# Fitting a minibinder to an archaeal thioesterase

An arginine sits midway along one strand of the target, a 4-hydroxybenzoyl-CoA thioesterase from a Euryarchaeota archaeon. A 74-residue minibinder is modelled against this strand and a nearby helix. All structures and outcomes here are predicted by a model, and none comes from an experiment.

Target: MAWMPDDKVDKLELQVRYADIDSYGHVNNAVYLSYFELARIEFLKKHLPKDSVEKLGIVVARVEVDYLSEIKLGDHVMCETWISSVGRTSIVFSSLLRKNDIVAARGKITMVHVNQHGRPEPLPGYYRDLVAQVPPIT

Starting binder: GPRTYRKRFVTVTVEGNRLRIDFAPEALRLASRALAPLLRDPEASRLAPAATRSPAEAEEALRVLEDYVERVSS

Modelled complex:
């Protein structure tokens, strides 16, 4: 049996708030980034020791988003998040933002581990163990 | 084709429904500061167009994003 996805893909149900809605009646595109961030933080809390999350110096180096469908007040929103790759100093968080069964957005956030001077340094090795082998079907 | 907006520490690329933001390596410690205000400012929130937005709304979203990035990168 091939490896199957399990605890390496997180799901977070998100509440769409009235403040998230722009004058066109849809969730503002920038708010999608905050949904991805919330899901990333929850991923880290679940998969890392509590003290490690606060000490982890990772910063965003790249944001990539495909906006596929608008989200409205009252939609049921679920964010699926996983680590899709780990390099020497970098880690990529991928997310799917679903409204019901429809993929509304895809996110890919590349982060770099930095020291106190803002310079890249190697990630702890255990991050490679968190890479999802079979990511969600997009 | 793709539209690219370059500032000192940030490059924003928009192509259709796709948004890309790159932070310069020398400014990596500033990267999270650039994103945090986006998460809290609804007027800065009009990013790259969704598939259903008009061209005019798409241009406004790009302008708002560029202004926001410029403010937080300066």
């Amino acid at each position: 049996m091939a490896w199957m996805p399990d605890d390496k893909v997180d799901k977070l149900e998100l509440q769409v708030r009235y403040a998230d809605i722009d004058s066109y009646g849809h969730v503002n595109n920038a708010v999608y980034l905050s949904y991805f961030e919330l899901a990333r933080i929850e991923f880290l809390k679940k998969h890392l020791p509590k003290d490690s999350v606060e000490k982890l110096g990772i910063v965003v180096a790249r944001v990539e988003v495909d906006y596929l469908s608008e989200i409205k007040l009252g939609d049921h929103v679920m964010c699926e998040t996983w680590i899709s790759s780990v390099g020497r100093t970098s880690i990529v968080f991928s997310s799917l933002l679903r409204k019901n069964d429809i993929v509304a957005a895809r996110g890919k956030i590349t982060m770099v581990h930095v020291n106190q001077h803002g310079r890249p340094e190697p990630l702890p090795g255990y991050y490679r163990d968190l890479v999802a082998q079979v990511p969600p079907i997009t | 084709g793709p539209r690219t907006y370059r500032k000192r520490f940030v490059t924003v690329t928009v192509e259709g429904n796709r948004l890309r933001i790159d932070f310069a390596p020398e400014a990596l410690r500033l990267a999270s500061r650039a994103l945090a205000p986006l998460l809290r400012d609804p007027e800065a929130s009009r990013l790259a167009p969704a598939a259903t937005r008009s061209p005019a709304e798409a241009e406004e979203a790009l302008r708002v994003l560029e202004d926001y990035v410029e403010r937080v990168s300066s």

Each step mutates the incumbent, the best binder so far, and is compared with it.

## Step 1: Leu28His and Ser45Thr

Leu28, in the binder's first helix, packs against target Val59, Ala61 and Val112, while Ser45, in its second, touches target Asn28. The pair ranks about the same and is not kept. His28 retains those partners, and Thr45 makes a backbone hydrogen bond to Asn28 and touches target Ala30. Both appear to fill the old roles.

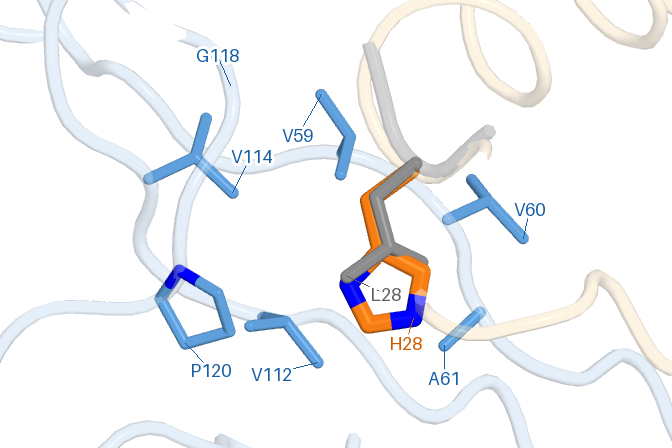
Leu28His near target Val59, Ala61 and Val112, with the old side chain gray, the new one orange and target residues blue. The close-ups each come from a single predicted structure, whose polar contacts are dashed; the description keeps to bonds found in a majority of the models.

## Step 2: Asp22Gly and Leu47Asn

Asp22, on the binder's third strand, forms a salt bridge with target Arg62, and Leu47, in the second helix, rests on target Ala30. Computed binding drops sharply, leaving no reliable pose. Glycine may loosen the strand, or asparagine may spoil a nonpolar contact.

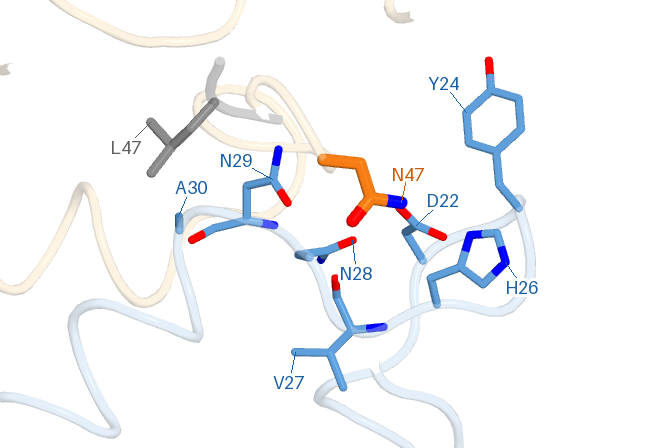
Leu47Asn laid onto the earlier pose, near target Asn28, Asn29 and Ala30.

## Step 3: Phe23His and Leu35Arg

The binder's Phe23 pairs its backbone with target Ala61 and covers Val60 and Ala61. Leu35, in the first helix, also meets Val60. This variant ranks worse, and its placement is uncertain. Both replacements bring polarity to a greasy patch, so either could be responsible.

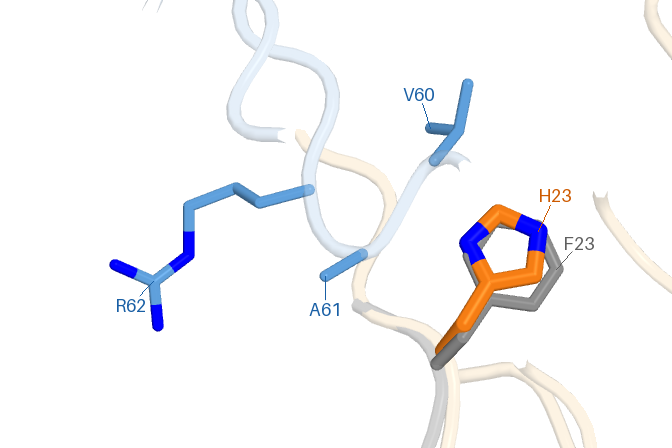
Phe23His beside target Val60, Ala61 and Arg62.

## Step 4: Pro2Val and Ala48Leu

Pro2 lies in a binder loop with no lasting target contact, and Ala48, in the second helix, makes a backbone hydrogen bond to target Asn29. Computed binding goes up, and both mutations enter the incumbent. Val2 stays off the interface, while Leu48 packs against target Ala30. Added nonpolar contact is a plausible cause, although neither mutation is tested alone.

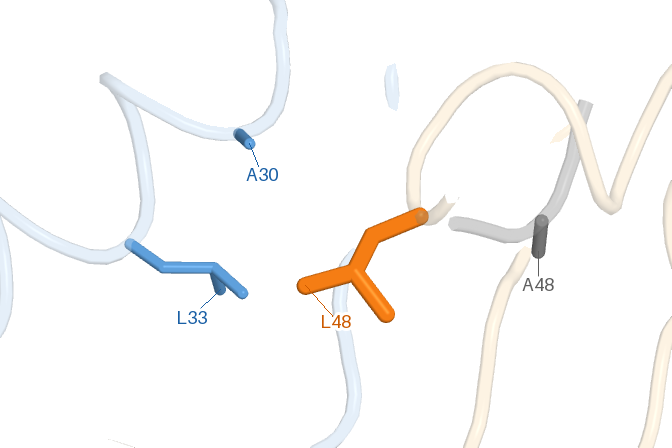
Ala48Leu near target Ala30 and Leu33, with the old binder laid onto the new pose.

## Step 5: Leu19Lys

Leu19, on the binder's third strand, pairs its backbone with target Val65 and leans on Tyr67. With lysine, the design ranks far worse. No dependable pose emerges, perhaps because a charge is costly in this nonpolar setting.

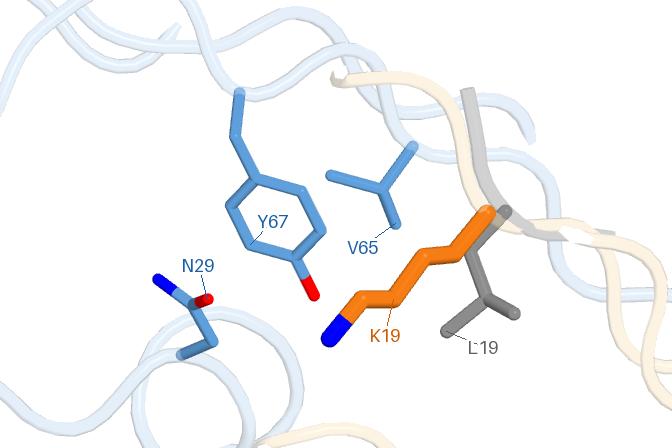
Leu19Lys near target Asn29, Val65 and Tyr67.

## Step 6: Leu28Asp

The binder's Leu28 now touches target Ala61 and Val112. Computed binding goes down. Asp28 finds no steady partner and the binder shifts. Since histidine was tolerated here, the likely problem is a short, charged side chain facing a nonpolar surface.

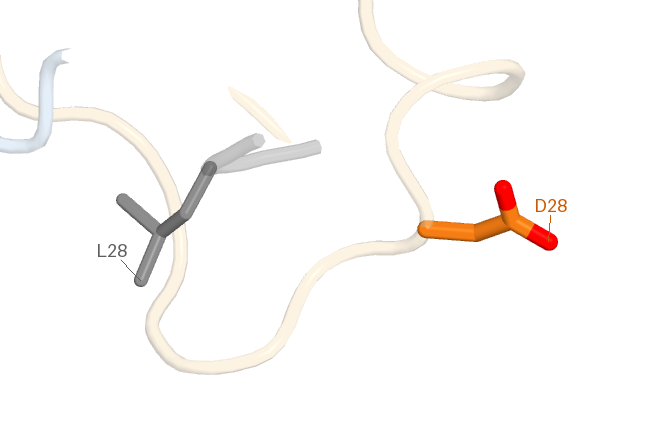
Leu28Asp, with the old binder laid onto the new pose and no target residue close enough to draw.

## Step 7: Arg20Trp

Arg20, on the binder's third strand, lies against target Glu64 and the like-charged Arg62. The mutant ranks worse. Trp20 touches both and hydrogen-bonds to Glu64, but binder Leu48 loses target Ala30. The charge near Glu64 may be worth more than the repulsion costs, or the bulky ring may disturb the fit.

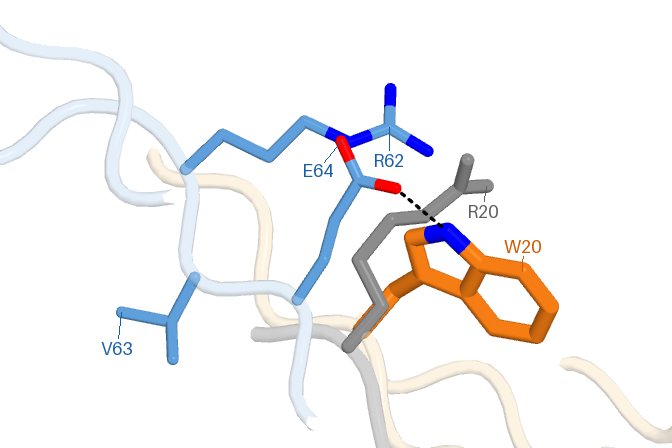
Arg20Trp beside target Arg62, Val63 and Glu64.

## Step 8: Leu39Tyr

Leu39, in the binder's first helix, contacts target Leu33. Computed binding hardly moves, so the incumbent stands. Tyr39 reaches Leu33, Ser34 and Glu37, suggesting that there is room here but little reward for filling it.

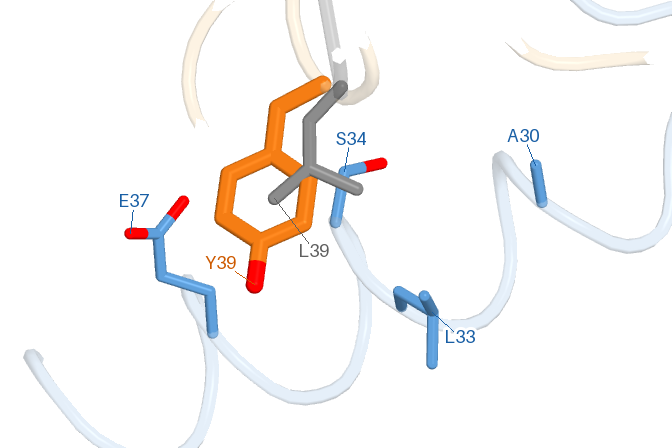
Leu39Tyr near target Leu33, Ser34 and Glu37.

## Step 9: Arg29Pro and Ala61Leu

The binder's Arg29, in the first helix, grazes target Val59, and its own Ala61, in the third, has no regular target contact. Together the mutations rank better and are carried forward. Pro29 sits against target Gly118, Leu61 remains off the interface, and binder Ser45 gains a hydrogen bond to target Asn28. Either a snugger fit or a steadier binder fold could explain the gain.

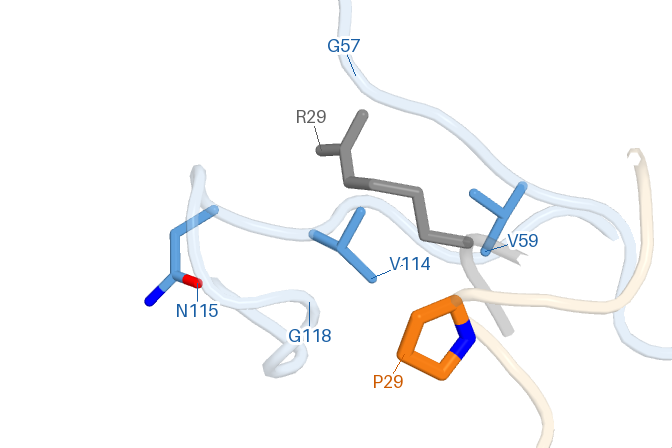
Arg29Pro near target Val59, Val114 and Gly118.

## Step 10: Phe23Gln

In this incumbent, Phe23 holds target Ala61 through its backbone. Computed binding falls. Gln23 preserves that bond and adds one to the backbone of target Val60, while binder Ser45 loses its bond to target Asn28. The ring may provide nonpolar support that a hydrogen bond cannot replace.

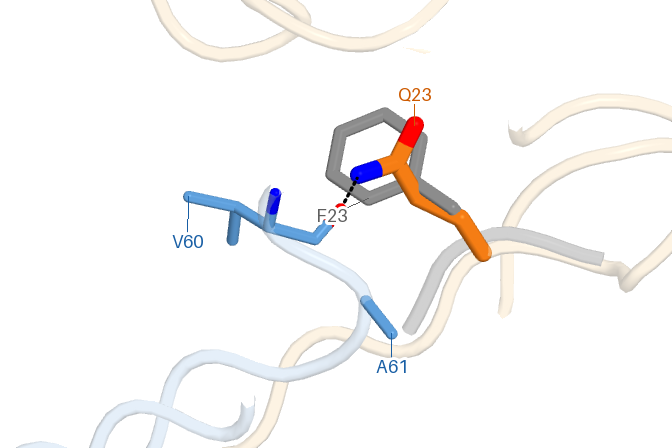
Phe23Gln beside target Val60 and Ala61.

## Step 11: Asp22Ser

The binder's Asp22 still packs against target Arg62 and forms a salt bridge with it. Serine ranks far better and joins the incumbent. Ser22 only brushes target Ala61 and Arg62. Elsewhere, binder Arg20 gains a salt bridge with target Glu64, Leu39 reaches target Val31, and Ser45 bonds to the backbone of target Asn29, although Asn17 and Leu19 release target Tyr67. Removing the aspartate may free the interface to settle. Losing its salt bridge is therefore unlikely to explain step 2 by itself.

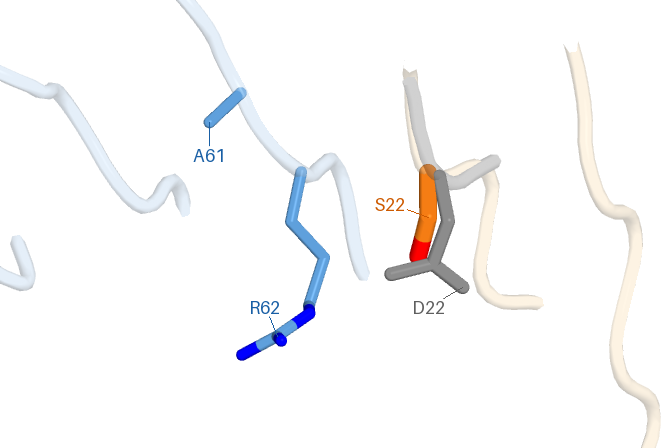
Asp22Ser beside target Ala61 and Arg62.

## Step 12: Leu19Val and Pro29Arg

Binder Leu19 pairs with the backbone of target Val65, and Pro29 now lightly touches target Gly118. The combination ranks worse. Val19 keeps the pairing and Arg29 skims target His117 and Gly118, but the pose shifts and binder Leu39 leaves target Ala30 and Val31. The shorter side chain or the missing proline could be the cause.

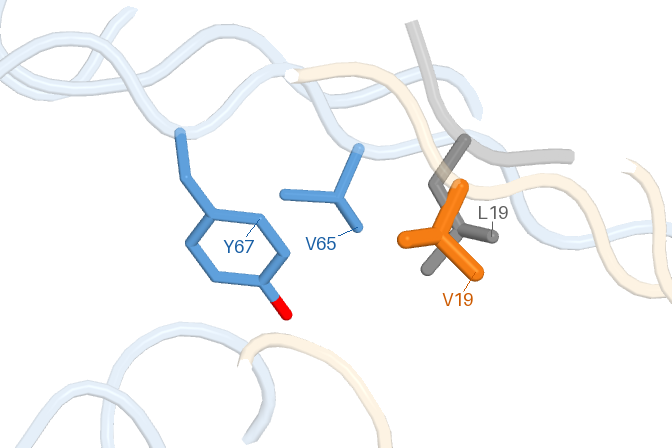
Leu19Val near target Val65 and Tyr67.

## Step 13: Leu19Gln and Arg46Lys

Leu19 again starts paired with target Val65, while Arg46, in the binder's second helix, rests on target Tyr24. Computed binding goes down steeply. Gln19 holds the pairing and touches target Tyr67, whereas Lys46 has no stable contact. Alongside the lysine and valine results at position 19, this suggests a preference for leucine, though Lys46 may contribute.

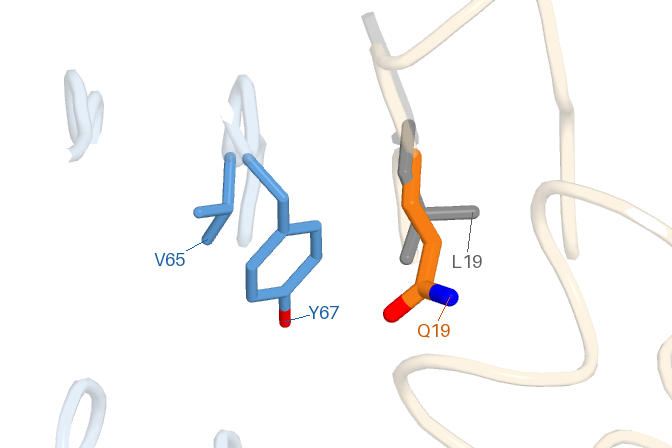
Leu19Gln near target Val65 and Tyr67.

## Step 14: Leu35Lys and Ser45Tyr

Binder Leu35 just reaches target Val63, and Ser45 hydrogen-bonds to target Asn28 and the backbone of Asn29 and Ala30. The result ranks far worse. Lys35 makes no lasting contact, Tyr45 merely packs against Ala30, and the binder moves. Tyrosine is probably too large to bond where serine and threonine can, but the new charge at 35 could also hurt.

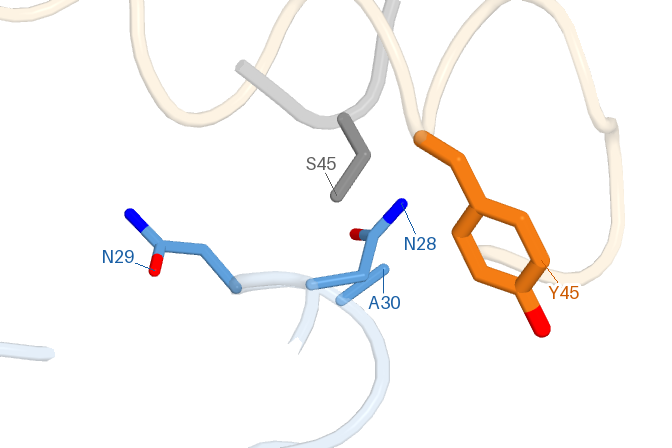
Ser45Tyr near target Asn28, Asn29 and Ala30.

## Step 15: Leu39Glu and Arg46Ser

Binder Leu39 covers target Ala30 and Val31, and Arg46 lies on target Tyr24. The ranking is essentially unchanged, and neither mutation is kept. Glu39 retains the packing and adds hydrogen bonds with target Asn28 and Ser34, while Ser46 barely meets target Asn29. Both positions may be tolerant, or a gain may offset a loss.

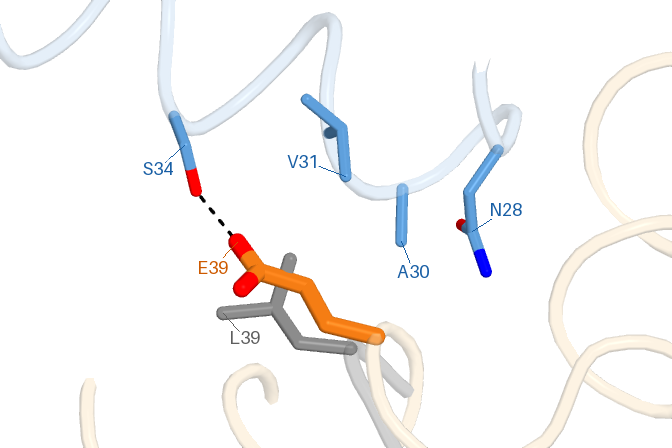
Leu39Glu near target Asn28, Ala30, Val31 and Ser34.

## Step 16: Pro49Ile

Pro49, in the binder's second helix, nestles against target Asn29 and Tyr67. Computed binding takes a large fall. Ile49 touches the same residues, so the contacts do not explain the loss. Proline may be setting the local backbone shape.

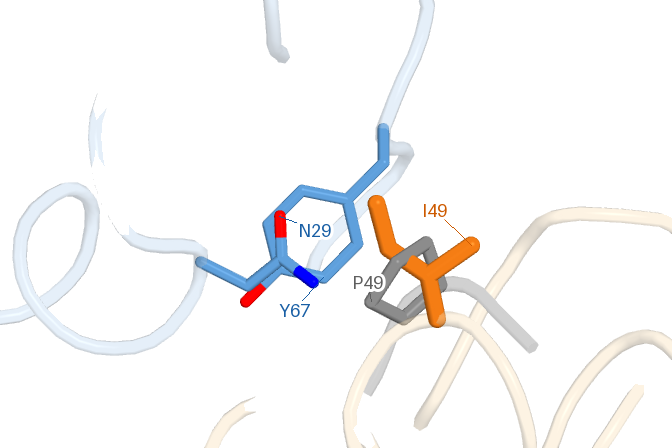
Pro49Ile beside target Asn29 and Tyr67.

## The final design

The best design comes from step 11 and carries Pro2Val, Asp22Ser, Arg29Pro, Ala48Leu and Ala61Leu. It ranks far better than the start, with a confidently predicted interface.

Final binder: GVRTYRKRFVTVTVEGNRLRISFAPEALPLASRALAPLLRDPEASRLLPAATRSPAEAEELLRVLEDYVERVSS

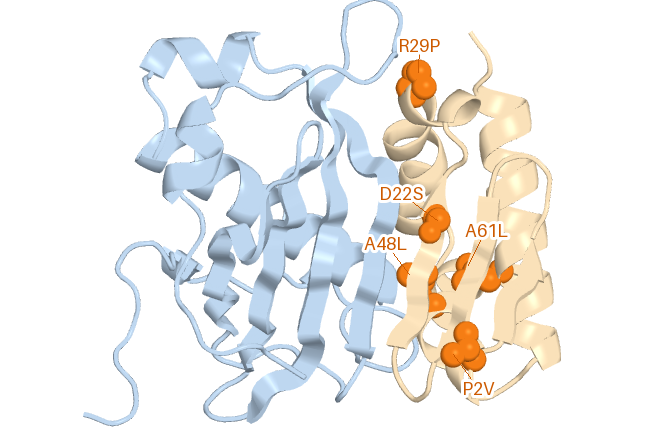
The final complex, with the target pale blue, the binder pale orange and side chains that differ from the start as orange spheres.

## What this target wants

The predictions favor a binder strand whose positions 19, 21 and 23 pair with the backbone of target Val65, Val63 and Ala61. Leucine is preferred at 19 and phenylalanine at 23. Binder Arg18 and Arg20 supply positive charge opposite target Asp66 and Glu64, while at 22 a small, neutral serine outranks an aspartate bridging to target Arg62.

Around target Asn28 to Val31 and Tyr67, the favored binder has a small hydroxyl side chain at 45, proline at 49 and probably leucine at 48. Position 39 accepts varied chemistry. Proline at 29 looks useful, though it is never tested alone.

The predictions argue against polar or charged side chains at binder positions 19 and 23, aspartate at 28 and tryptophan at 20. Less certainly, they disfavor positive charge at 35 and bulk at 45.